A nanobody against a polymerase nucleotidyl transferase domain

An aspartate sits in a loop just past the first helix of this target, placing a negative charge beside a surface built from that helix and a strand near the end of the chain. The target is a polymerase nucleotidyl transferase domain-containing protein from the Bacteroidota/Chlorobiota group, possibly just one domain of it, and the binder is a 122-residue nanobody. Every structure and binding effect here is a prediction model's educated guess, and none is measured.

Target: MKNTLGKIIDYAARIADPEEIILFGSMSTGKANLFSDVDLLIVSDNPAIKKDVAARIRSFSRELSLKSDVLIYSRLEIESETQKPNSFIVAIIKSGKIVYKGY

Starting nanobody: QVQLVESGGGSVQAGGSLRLSCAASGSISSFLSIGWYRQAPGKQRELVAAIRISGRINYADFVKGRFTISRDNAKNTVYLQMNSLKPEDTAVYYCKAQVNIYGGVVEAKDYWGQGTQVTVSS

The predicted pose of the binder on its target:
Amino acid sequence: MKNTLGKIIDYAARIADPEEIILFGSMSTGKANLFSDVDLLIVSDNPAIKKDVAARIRSFSRELSLKSDVLIYSRLEIESETQKPNSFIVAIIKSGKIVYKGY
Amino acid sequence: QVQLVESGGGSVQAGGSLRLSCAASGSISSFLSIGWYRQAPGKQRELVAAIRISGRINYADFVKGRFTISRDNAKNTVYLQMNSLKPEDTAVYYCKAQVNIYGGVVEAKDYWGQGTQVTVSS
């Protein structure tokens, strides 16, 4: 059986060249249903990455009949988030599943 | 399961060269990453060089242009050309691949070869 989520992660790793990809939300916990989103946090220190990469990943996901949310943060931005109360990004890092590391 | 088999290790005088090979049982063009790590006695395993699925190559700082990683997708083989070897390069060199595992929930998994010894004498 084809793994549509795996294809989306491979595509994201290929085009974003990130440091990490973290899967979060219902697909990370095994509570996914037919209409669940693919929720990805792309950790990238490349300052040029942001313009259209998230949109390209969302379009690829849609071609495979899955809606995706794509967040892109640098390690510095993540560090800034650790200084905030109730950061959504910090929660993703604590509870999400690392599905790609660049090396 | 992915199998990785290293070869090409051995003993060499300082300043010499060796070429390591890592043959993979799967298509390496589909791996998230593939590369080389090393571990000297009493030290932690450390990155030497890796090729990401994006095509980006990462080298550890200690390489300083002495080593070159390459791949041959048709042979499913990754190479490490090691030139200007120093005694501190003495270590077991491991091939590592990161691959998505299909089985309901996507999981990236690391596979390691058995390692090949490189010994550089002064």

Numbering runs sequentially along each chain, without an antibody scheme. The aspartate is target D17, and the binder's CDR2 surrounds it with R52, S54 and R56. Binder CDR1 meets target D10 and Y100, while CDR3 touches both the helix and the strand from K97 to K101. Each trial makes one swap in the baseline, the best design so far.

1. What does I53L, a change of branching in CDR2, do? The variant is less likely to bind, by the model. Isoleucine rests against D10, A13 and R14 of the target helix, whereas with leucine the binder cannot be placed reliably. The two side chains are equally large and oily, so shape probably matters here.

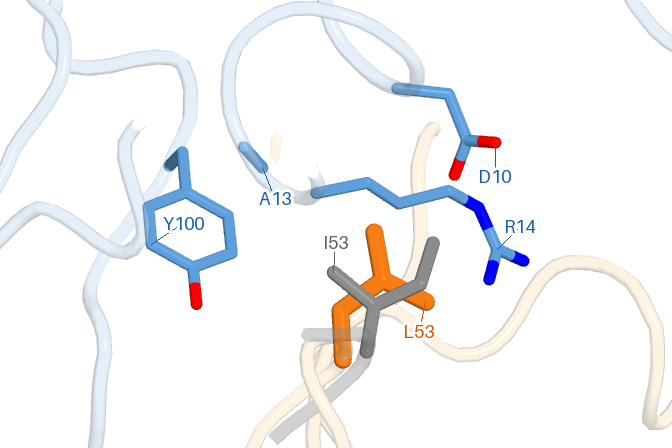
I53L near target D10, A13, R14 and Y100, with the old side chain gray, the new one orange and target residues blue. Each close-up shows one of several predicted models, with close polar atoms joined by dashes; the text goes by what most predictions agree on, which may be fewer bonds.

2. What happens when R56D reverses a charge in CDR2? By the model, binding becomes far less likely. Arginine forms salt bridges with target D17 and E19, and the aspartate variant has no dependable pose. A carboxylate facing this acidic loop would plausibly be repelled.

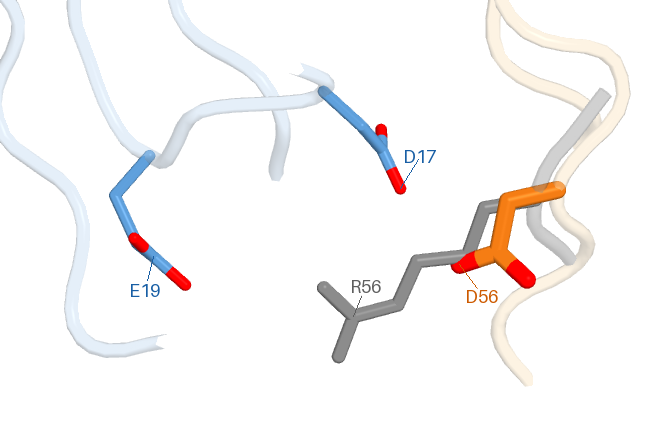
R56D beside target D17 and E19.

3. How does I53S, a small polar residue in CDR2, fare? The model rates it much less likely to bind. The complex is again uncertain, so no new contacts can be read. Serine presumably offers too little carbon to cover target A13 and the stems of D10 and R14, as isoleucine does.

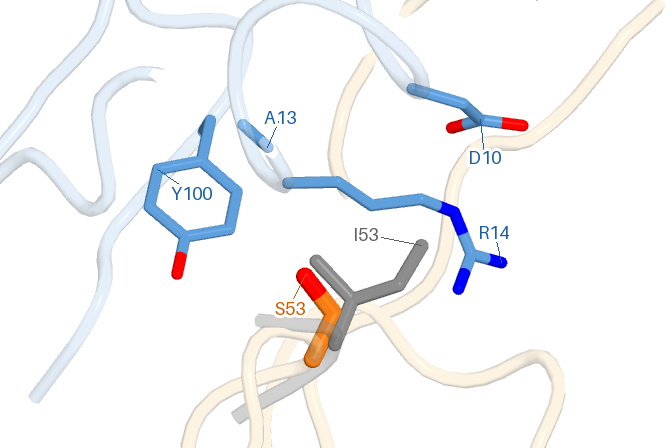
I53S with target D10, A13, R14 and Y100.

4. What if R56S makes that CDR2 position neutral? The modelled likelihood of binding stays about the same. Serine replaces the salt bridges to target D17 and E19 with a hydrogen bond to D17. This suggests that the trouble in trial 2 lies in adding a negative charge more than in losing a positive one.

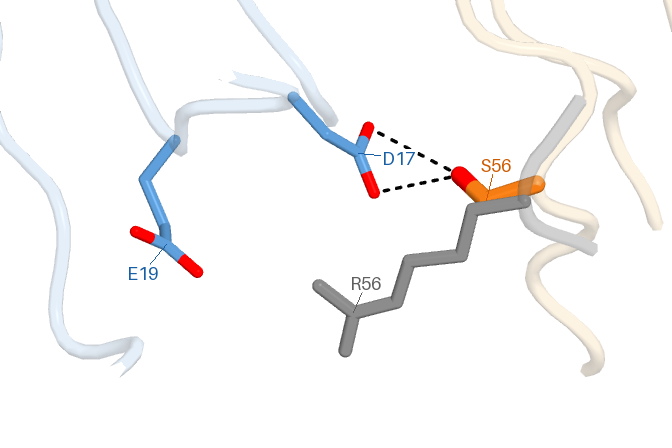
R56S next to target D17 and E19.

5. What comes of enlarging a CDR3 side chain with A108L? This design is far more likely to bind, by the model, and becomes the baseline. Alanine touches only target V99, while leucine spreads across I98, V99 and Y100, probably burying more nonpolar surface. Binder N100 and V106 also settle against V99, with N100 hydrogen bonding to its backbone. In exchange, binder L32 and N100 let go of target D10, and binder R56 loses its bridge to E19.

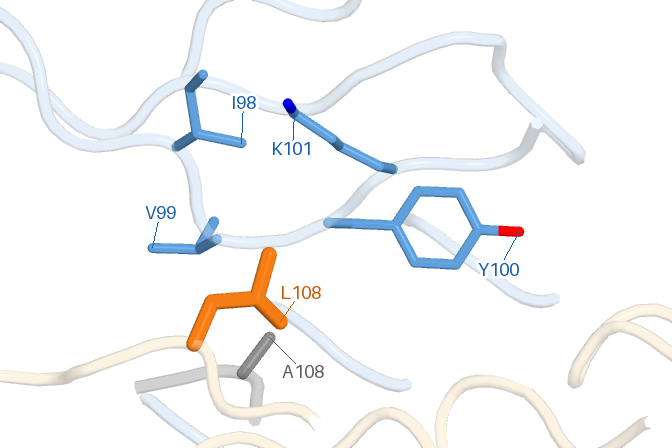
A108L against target I98, V99, Y100 and K101.

6. How does L108V compare at the same spot? Binding is much less likely in the model. Leucine's hold on target I98, V99 and Y100 gives way to a complex that cannot be trusted. Valine is hydrophobic too, but like alanine it is shorter, so reach seems to count.

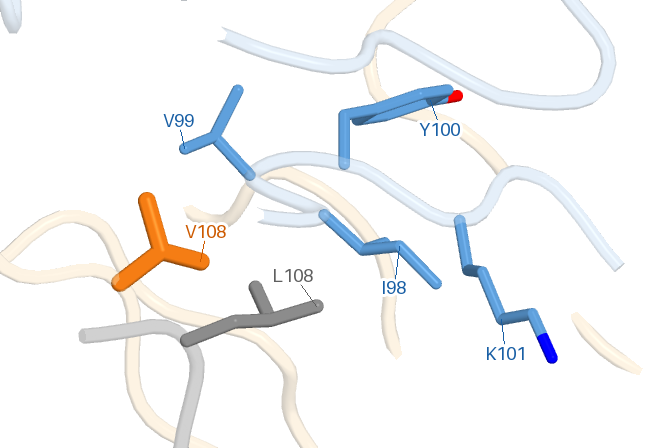
L108V with target I98, V99, Y100 and K101.

7. What does G104P do in the middle of CDR3? It makes the binder more likely to bind, by the model, and joins A108L in the baseline. Glycine has no consistent target contact, and proline only grazes target G30. Binder Y102 shifts from target N3 to K2, and binder R52 gains a hydrogen bond to the backbone of target Y103. Proline restricts backbone rotation, so it may help by steadying the loop.

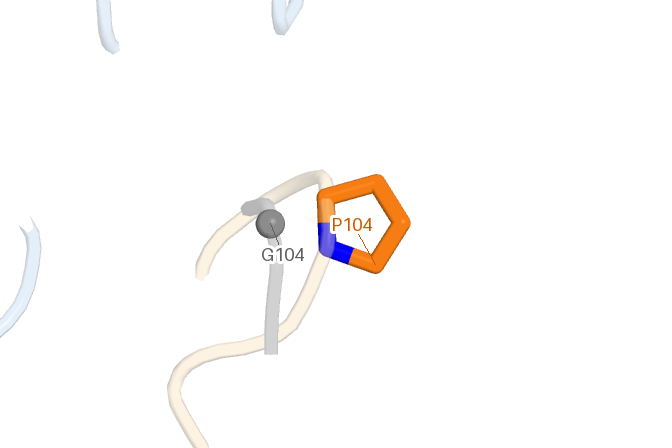
G104P, with no target residue close enough to be drawn.

8. What follows from putting a hydroxyl into CDR3 with V106S? The model finds the variant far less likely to bind. In the baseline this valine leans on target V99, and with serine no reliable arrangement emerges. A small polar group is probably a poor partner for that nonpolar patch.

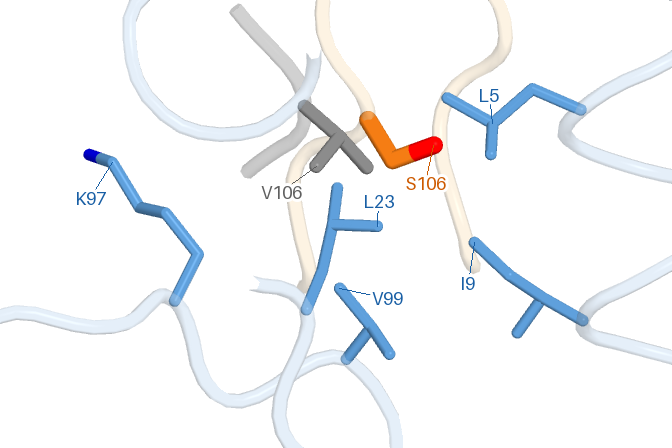
V106S, laid onto the earlier design's pose, with target L5, I9, L23, K97 and V99.

9. How does R56L, a hydrophobic swap in CDR2, turn out? It is about as likely to bind as the baseline, by the model. Leucine still lies against target D17, without the salt bridge. Binder R52 loses its contacts with target G102 and Y103, while binder L47 picks up Y103. Once again, the positive charge appears dispensable.

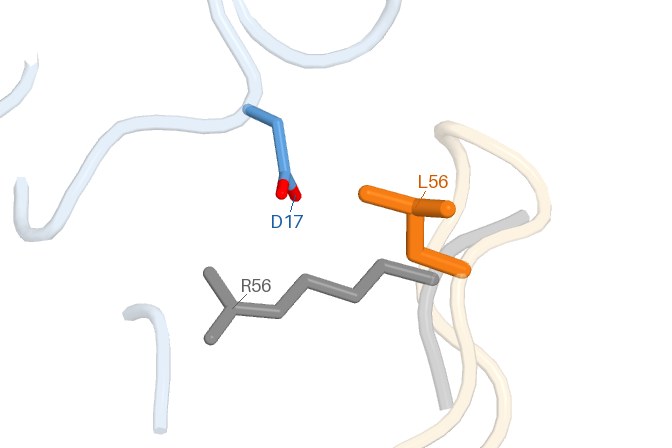
R56L beside target D17.

10. What does V105L change by lengthening a CDR3 side chain? The predicted chance of binding hardly moves. Both residues touch target T29 and K97, so the extra carbon finds no new partner. Binder R52 loses its hydrogen bond to the backbone of target Y103, at no evident cost.

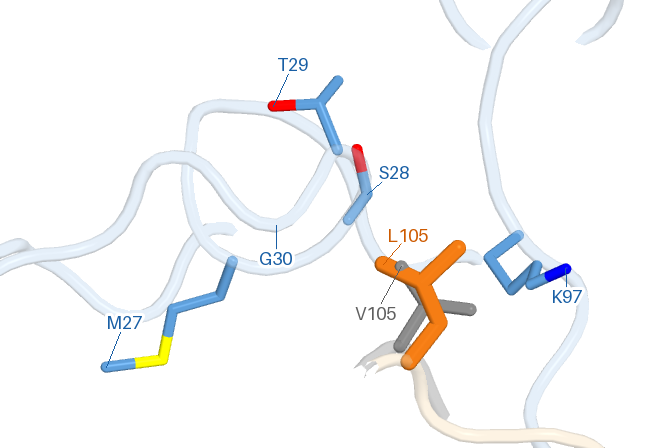
V105L among target M27, S28, T29, G30 and K97.

11. What happens when Q98R brings a positive charge into CDR3? By the model, the result is less likely to bind. Arginine keeps glutamine's hydrogen bond to the backbone of target K101, and also rests on and hydrogen bonds to target Y100. Binder L47 gains target Y103, but R52 loses its bond there, and binder L108 comes off target I98 and V99. Disturbing that leucine may cost more than the new contacts repay.

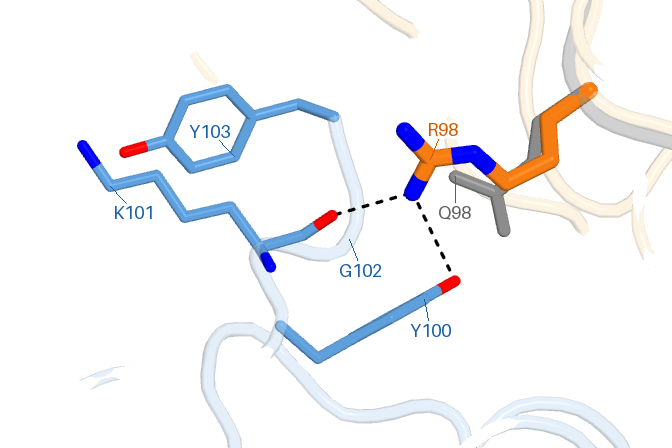
Q98R, with the old binder laid onto the new pose, near target Y100, K101, G102 and Y103.

12. How does R56K, one basic residue for another, fare? The model sees binding as neither more nor less likely. Lysine touches target D17 without arginine's salt bridge, and binder R52 loses its bond to the backbone of target Y103. Like serine and leucine, lysine suggests that this position needs little beyond avoiding a negative charge.

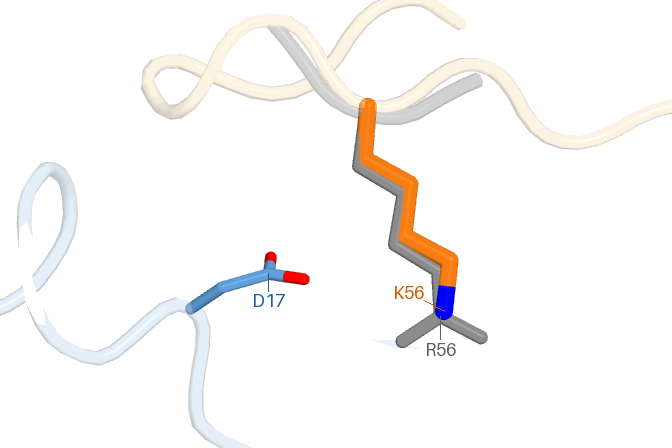
R56K next to target D17.

13. What about I53V, which trims one carbon in CDR2? Binding becomes far less likely, by the model. Valine keeps target A13 and R14 but no longer reaches D10, while binder Q98 gains contact with target K101. The drop is large for so small a change, which hints at a close fit between isoleucine and the helix.

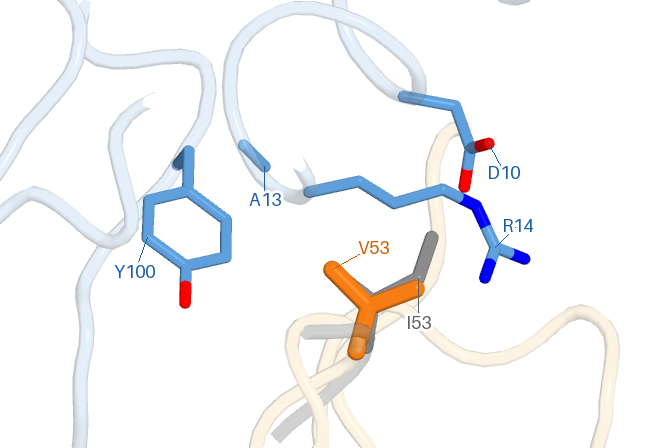
I53V with target D10, A13, R14 and Y100.

14. What does L32N, a polar swap in CDR1, bring? The model judges it more likely to bind, and it is carried into the baseline. Asparagine stays against target Y100, as leucine does, and adds a hydrogen bond to the backbone of target V99. Binder Q98 also comes to rest on target K101. An amide can pair with exposed strand backbone where leucine cannot, which probably explains the gain.

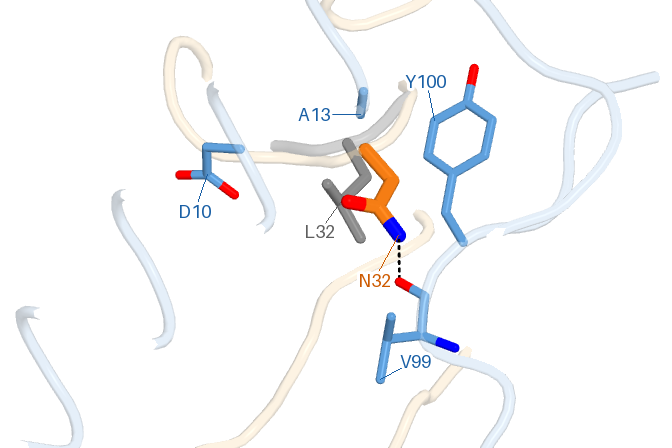
L32N near target D10, A13, V99 and Y100.

15. How does I53L behave in this updated baseline? It is much less likely to bind, by the model. Leucine touches target D10 and R14 but misses A13. Binder N100 loses its packing against target V99, and binder Y102 leaves the helix residues L5 and I9, which it holds in the baseline. New contacts from Y102 to target N3 and from binder R52 to the backbone of P18 do not compensate. A misfit here seems to unsettle CDR3 as well.

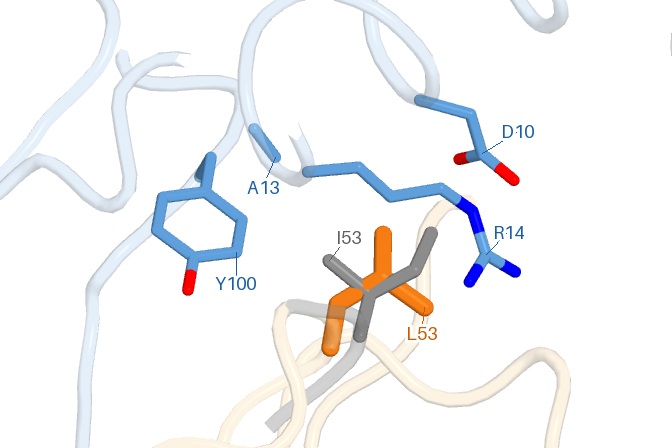
I53L in the updated baseline, with target D10, A13, R14 and Y100.

16. What does a bulky ring do in CDR2, with N58W? The likelihood of binding is essentially unchanged in the model. Neither side chain holds a lasting contact with the target. Binder S33, L47 and A50 now meet target Y103, and binder R52 loses target G102, a rearrangement with no apparent net benefit.

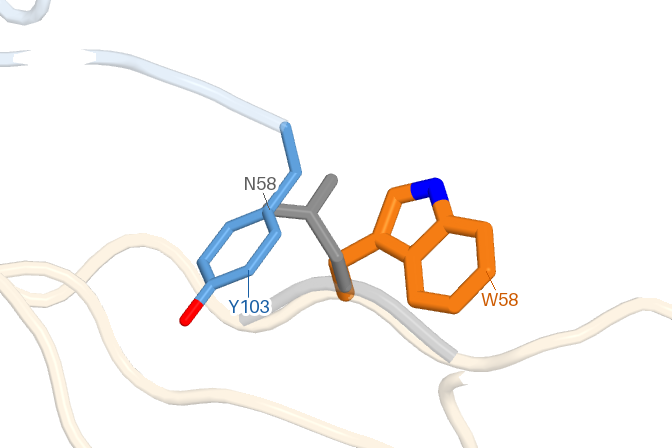
N58W near target Y103.

17. What is the effect of L108P in CDR3? By the model, this variant is far less likely to bind. Leucine by now spans target I98, V99 and K101, and proline keeps only I98 and V99. Binder N100 stops packing against V99, and binder Y102 comes off target L5 and I9. Binder S29, L47 and R52 make new contacts with target R14, Y103 and P18, respectively. Like alanine and valine, proline probably lacks the reach, and it may also distort the loop.

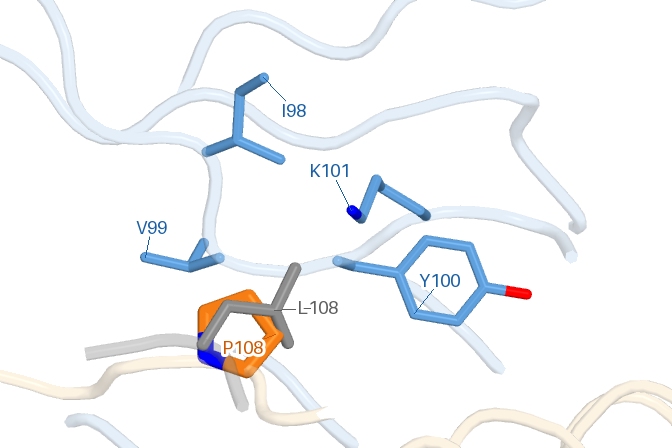
L108P against target I98, V99, Y100 and K101.

The best design is that of trial 14, L32N+G104P+A108L. It is far more likely to bind than the start, by the model, and its interface is predicted with confidence.

Final nanobody: QVQLVESGGGSVQAGGSLRLSCAASGSISSFNSIGWYRQAPGKQRELVAAIRISGRINYADFVKGRFTISRDNAKNTVYLQMNSLKPEDTAVYYCKAQVNIYGPVVELKDYWGQGTQVTVSS

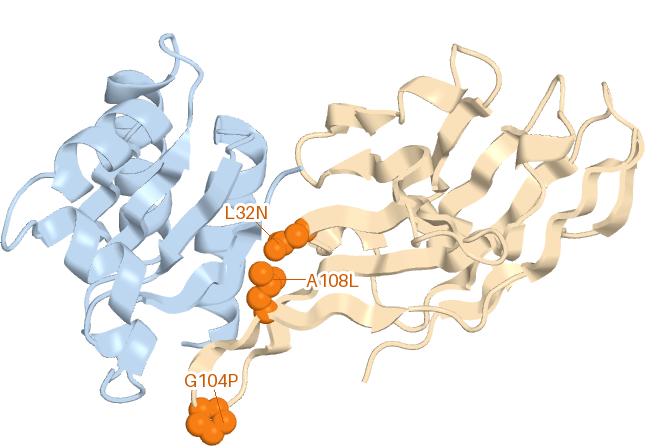
The whole final complex, with the target pale blue, the binder pale orange and the side chains that differ from the start as orange spheres.

So what does this target want? Along its strand, the predictions favor a long hydrophobic side chain at binder position 108, covering target I98, V99 and K101, and a nonpolar one at 106, against V99. They favor asparagine at 32 and glutamine at 98, both bonding to the strand's backbone, and proline at 104, perhaps for stiffness.

On the helix, they favor isoleucine at binder position 53, fitted against target D10, A13 and R14. Binder Y102 covers target K2, L5, G6 and I9, and binder R52 and S54 engage target D17, though these positions are untested. Position 56 accepts basic, small polar or hydrophobic residues, and the swaps tried at 58 and 105 make little difference.

The predictions argue against an acid at binder position 56, leucine, valine or serine at 53, serine at 106, arginine at 98, and a short side chain or proline at 108.